# Designing a minibinder for a Modestobacter DUF6869 protein

The target is a DUF6869 domain-containing protein from Modestobacter.

Target sequence: MDLTWADAVPAYRRHHELSRGDGEAGGHRWALERVEDAVRDGDLPVEVLDAMVRDPDGDAEYRAHLAAGPLEDLLAHHTDAYAAAFADRCSADPRWVEALGGVWLEAAVWDRLPAVLQRIVPEPCRRVPAVPGPHPRAGRSRLSPAVADA

Starting binder: MEEIEKEFFEVLSSRSPEKMEKYIEKLEKMYKEIKSKNLSKKKPVKLVYLIYHMRKYIRYLES

All structures and binding outcomes here are predictions, with no experimental measurements behind them.

Candidate 1. V48Y replaces a valine in the binder's third helix that rests against target E61 and H65. Compared with the starting design, it is predicted to reduce affinity sharply. The tyrosine reaches target H16 and A64 and hydrogen-bonds to H65, but the binder shifts, and its E28 and Y31 lose hold of target R20. The ring is probably too bulky to fit without disturbing its neighbors.

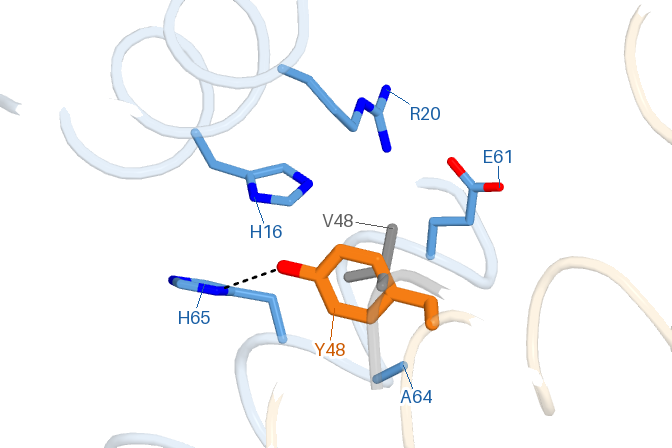
V48Y near target H16, R20, E61, A64 and H65, with the old side chain gray, the new one orange and target residues blue. In every panel, a dashed line is a polar contact in that particular model; some don't hold up in repeat predictions, and the text doesn't count them.

Candidate 2. L12F changes a first-helix leucine touching target P129, and Y57Q a third-helix tyrosine touching P129 and V131. Engineered into the starting design, the pair loosens predicted binding. Both new side chains settle against target P132, while binder Y49 loses its contact with W104 and its hydrogen bond to G102. Either mutation could be responsible for this less favorable arrangement.

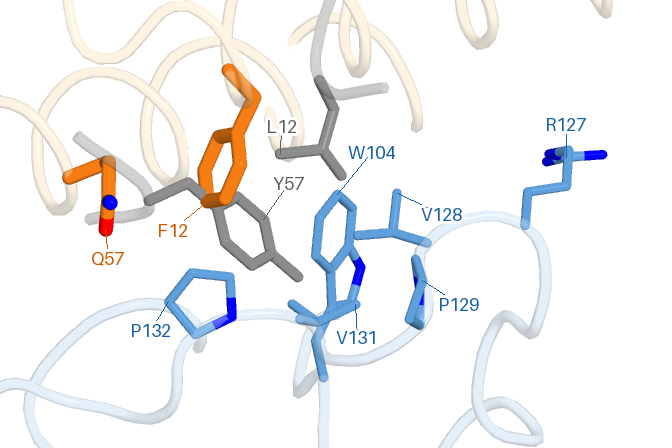
L12F and Y57Q near target W104, V128, P129, V131 and P132.

Candidate 3. Y52L swaps out a third-helix tyrosine that leans on target H65. According to the prediction, it makes the binder better at holding the target. The binder adjusts its position, and leucine keeps H65 while adding A68. A compact hydrophobic side chain seems to fit this helical surface better than a long ring. This becomes the current lead.

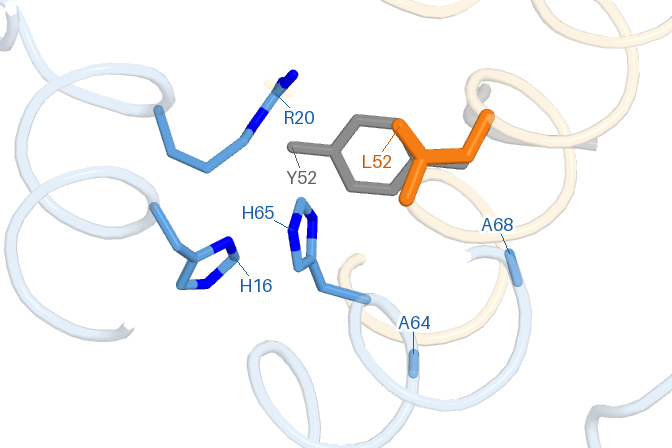
Y52L near target A64, H65 and A68.

Candidate 4. V48Y returns, now alongside L52, where the valine touches target E61. This variant is predicted to bind less tightly than the current lead. The tyrosine contacts target H16, R20 and E61, but binder E28 and Y31 again separate from R20, and P44 leaves E61. With the same loss in two backgrounds, crowding is a reasonable explanation.

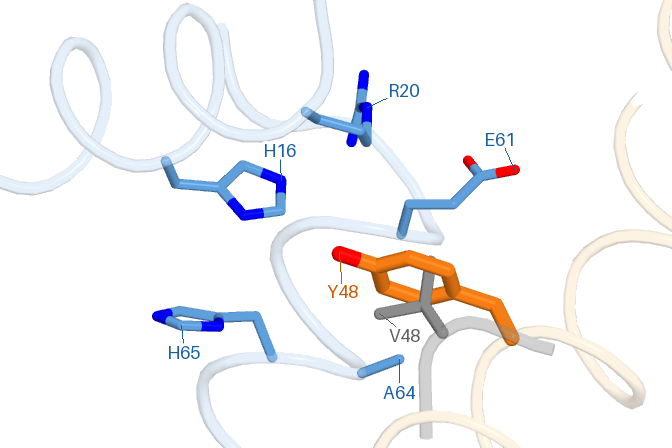
V48Y near target H16, R20, E61, A64 and H65.

Candidate 5. R59A removes a third-helix arginine that has no stable contact with the target. The mutation strongly disfavors binding in the model. Alanine makes no lasting contact either, and the salt bridge from binder E28 to target R20 disappears. The local contacts do not explain so large an effect, though losing positive charge near acidic target residues might contribute.

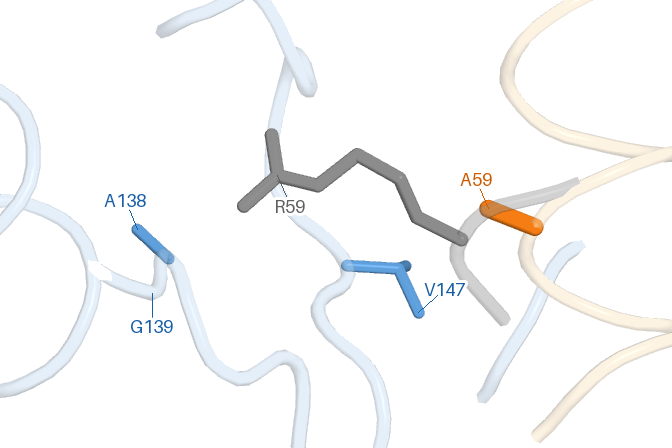
R59A with target A138, G139 and V147.

Candidate 6. L12A shortens a first-helix leucine that now only grazes target P129. The binder with L12A is expected to bind about as avidly as the current lead. Alanine touches target V128, suggesting that this contact does not need a large side chain. The lead keeps L12.

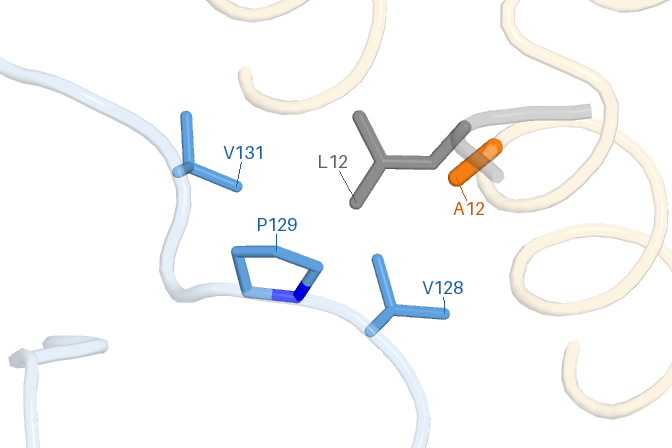
L12A near target V128, P129 and V131.

Candidate 7. P44R and Y49L both fall in the third helix, where the proline touches target E61 and the tyrosine just brushes A64. Together they are predicted to enhance affinity over the current lead. R44 forms a salt bridge with E61, and L49 nestles against A64 and G102. As the binder shifts, its R15 and Y57 gain hydrogen bonds to the backbone of target A130 and P134, although its E28 and K35 lose salt bridges. Charge pairing and a snugger hydrophobic fit are both plausible, and neither mutation can take the credit alone. Both enter the lead.

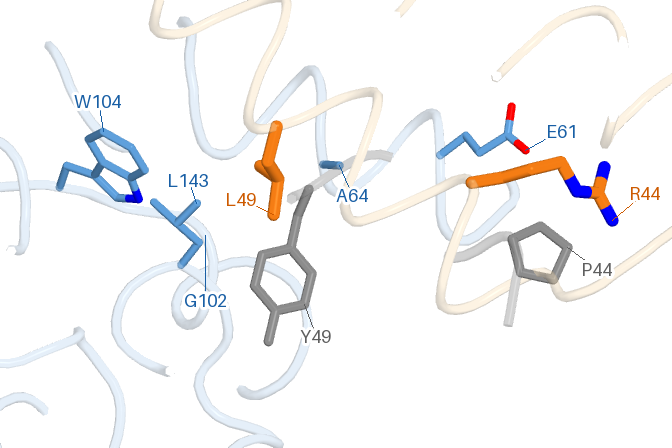
P44R and Y49L near target E61, A64, G102 and W104.

Candidate 8. H53K and Y57N alter the third helix. The histidine touches target A68 and W104 and hydrogen-bonds to E72, while the tyrosine lies against W104 and P134 and bonds to the latter's backbone. Built into the current lead, the pair weakens modelled binding. K53 makes a salt bridge with E72 and a hydrogen bond to the G102 backbone, but N57 finds no steady partner. Losing the ring's packing may outweigh anything lysine adds, though this pair cannot separate the two effects.

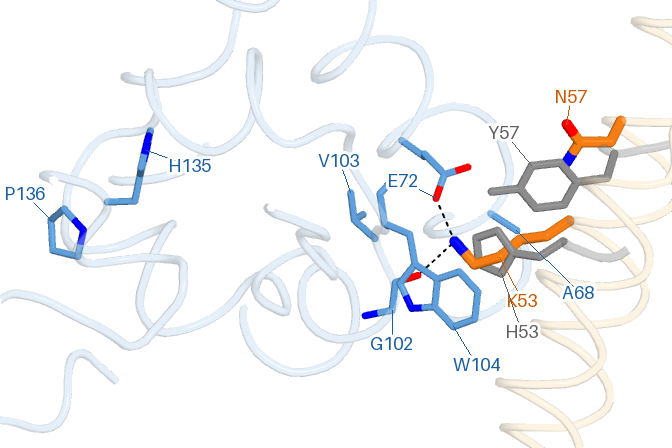
H53K and Y57N near target A68, E72, G102 and W104.

Candidate 9. E2Q changes a first-helix glutamate with no stable target contact. R15V replaces a loop arginine that touches target V131 and hydrogen-bonds to the A130 backbone. According to the prediction, the pair makes the binder far worse at holding the target. No reliable bound structure emerges, so new contacts cannot be assigned. Valine's short reach is one suspect, but E2Q cannot be ruled out.

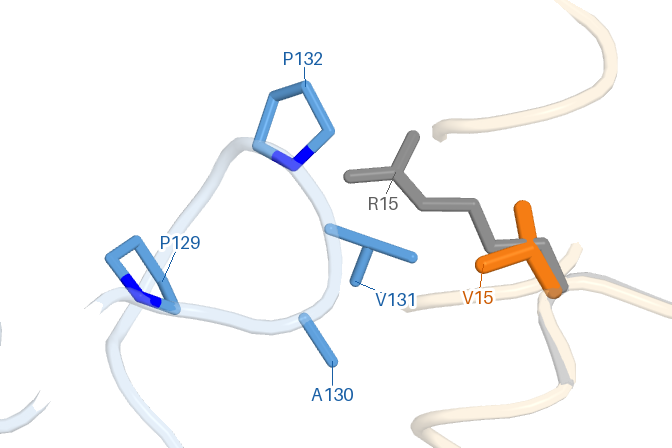
R15V near target P129, A130, V131 and P132, with the variant laid onto the earlier design's pose.

Candidate 10. K56H replaces a third-helix lysine that forms salt bridges with target E72 and D73 and a hydrogen bond to the A68 backbone. L61K changes a nearby leucine that skims target V131. This variant is expected to bind much less tightly than the current lead. H56 keeps only hydrogen bonds to the acids, K61 makes no lasting contact, and binder R15 and Y57 lose their backbone bonds. A mostly neutral histidine is probably a poor match for this acidic patch, although L61K may share the blame.

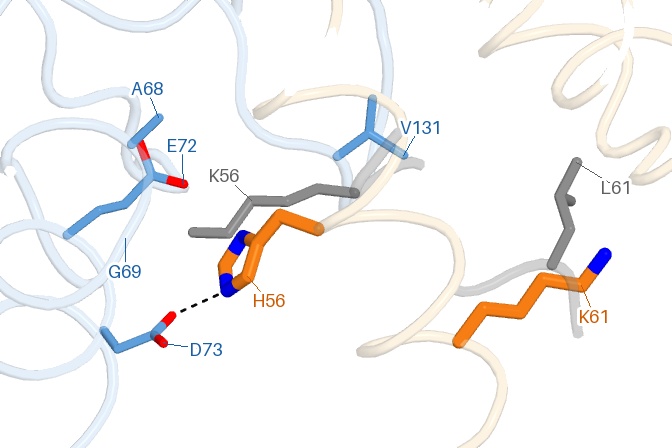
K56H and L61K near target A68, E72, D73 and V131.

Candidate 11. Y57R replaces the third-helix tyrosine lying against target W104 and P134. The mutation strongly disfavors predicted binding. The model cannot place this binder with any confidence. A flat aromatic ring likely suits these tryptophan and proline surfaces better than a flexible, charged chain, which also fits the losses in the candidates carrying Q57 and N57.

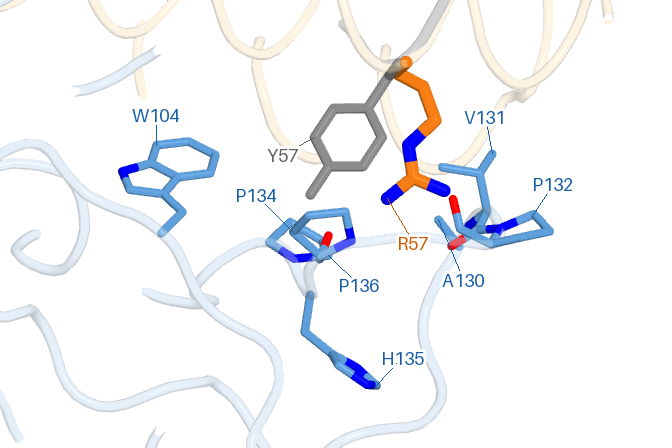
Y57R near target W104, V131, P132 and P134, with the variant laid onto the earlier design's pose.

Candidate 12. R15Y changes the loop arginine that contacts target A130 and V131, this time alone. The binder with R15Y should, by the model, bind about as avidly as the current lead. Tyrosine preserves the hydrogen bond to the A130 backbone and rests on P132. Reach and hydrogen bonding may therefore matter more here than charge. The lead keeps R15.

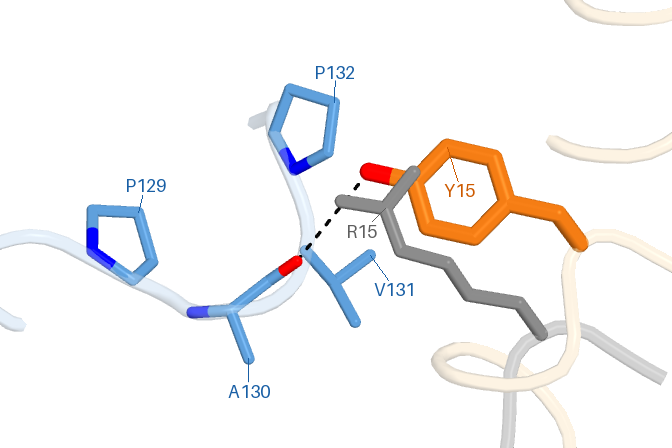
R15Y near target P129, A130, V131 and P132.

Candidate 13. E5S shortens a first-helix glutamate that touches target L143. Compared with the current lead, it is predicted to reduce affinity greatly. Serine has no steady contact, and the binder docks in a different way. One lost contact hardly explains this, though serine's weaker preference for helices could play a part.

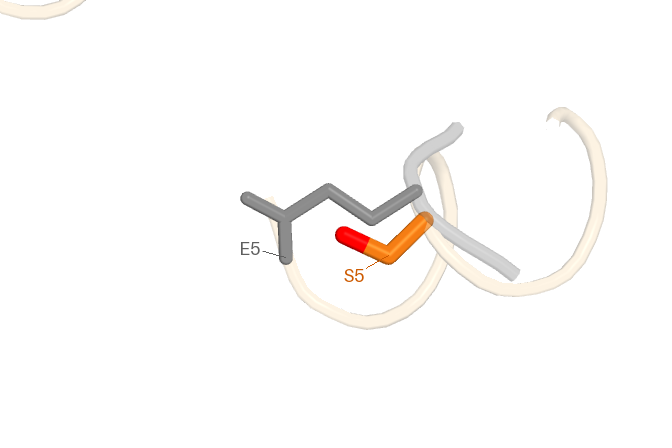
E5S with the old binder laid onto the new pose, and no target residue close enough to draw.

Candidate 14. H53K now comes alone, replacing the third-helix histidine that contacts target A68, E72 and W104. Engineered into the current lead, it tightens predicted binding. Lysine keeps the packing on A68 and W104, forms a salt bridge with E72 and hydrogen-bonds to the G102 backbone. Binder F9 gains contacts with W104 and V128, while R44 loses its bridge to E61. Lysine's hydrocarbon stem and charged tip seem well matched to this mixed site, and the result points to Y57N as the liability in candidate 8. K53 joins the lead.

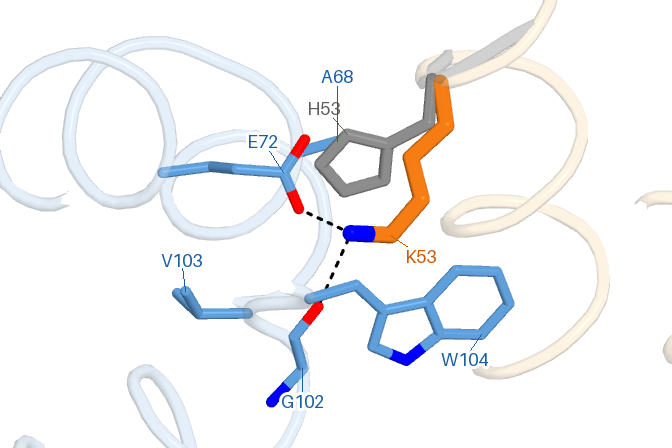
H53K near target A68, E72, G102 and W104, with the old binder laid onto the new pose.

Candidate 15. R15M replaces the loop arginine, which now only brushes target P129 and S144. According to the prediction, it makes the binder much worse at holding the target. Methionine finds no stable partner, and binder L49 and K53 slip off target A68. Unlike arginine and tyrosine, its side chain cannot donate a hydrogen bond, but such faint original contacts leave the size of the loss unexplained.

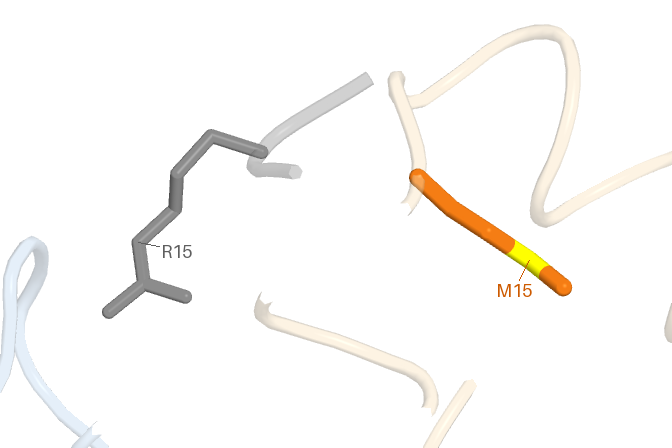
R15M with the old binder laid onto the new pose, and no target residue close enough to draw.

Candidate 16. Y31N changes a second-helix tyrosine that both packs against and hydrogen-bonds to target E61. Taken alone, this variant is predicted to bind far less tightly than the current lead. Asparagine makes no steady contact, and binder E28 loses its salt bridge with R20, although R44 regains its bridge to E61. Asparagine can form hydrogen bonds but is probably too short to span this gap.

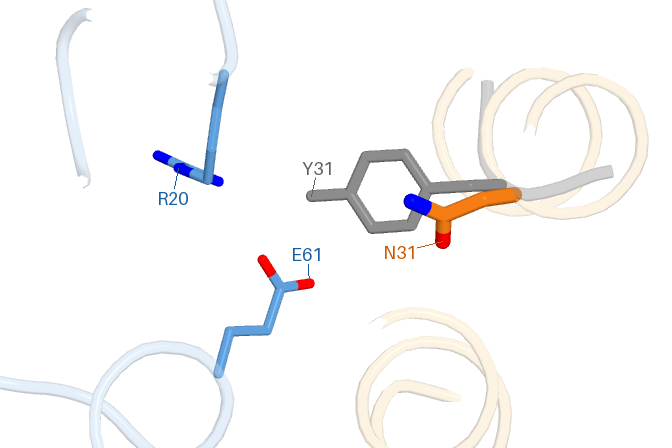
Y31N near target R20 and E61.

The best design overall is candidate 14, carrying P44R, Y49L, Y52L and H53K. It is predicted to bind far better than the starting binder, and its interface is modelled with confidence.

Final binder: MEEIEKEFFEVLSSRSPEKMEKYIEKLEKMYKEIKSKNLSKKKRVKLVLLILKMRKYIRYLES

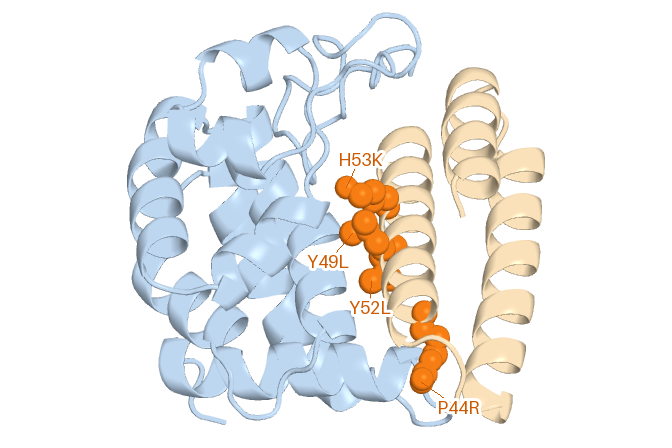
The final complex, with the target pale blue, the binder pale orange and side chains that differ from the start as orange spheres.

For this target, the predictions favor a third helix with compact hydrophobic residues facing the target's E61 to A68 stretch: V48, L52 and L49, the last tested only together with R44. Further along, they favor positive charge, with binder K53 and K56 meeting target E72 and D73, and R59 pairing with E36 in the final model.

Aromatic residues serve around this core. Binder Y31 reaches target E61, next to the bridge between binder E28 and target R20. Binder F8 and F9 cover target W104, while Y57 and Y60 lie along the proline-rich loop around P132. Position 15 appears to want a long hydrogen-bond donor, either arginine or tyrosine, whereas position 12 tolerates alanine.

The predictions argue against tyrosine at binder position 48, giving up the ring at 31 or 57, and shortening E5 to serine or R59 to alanine. They also advise caution with residues that look idle, since changing R59 or R15 is costly in the model even when they make little or no contact.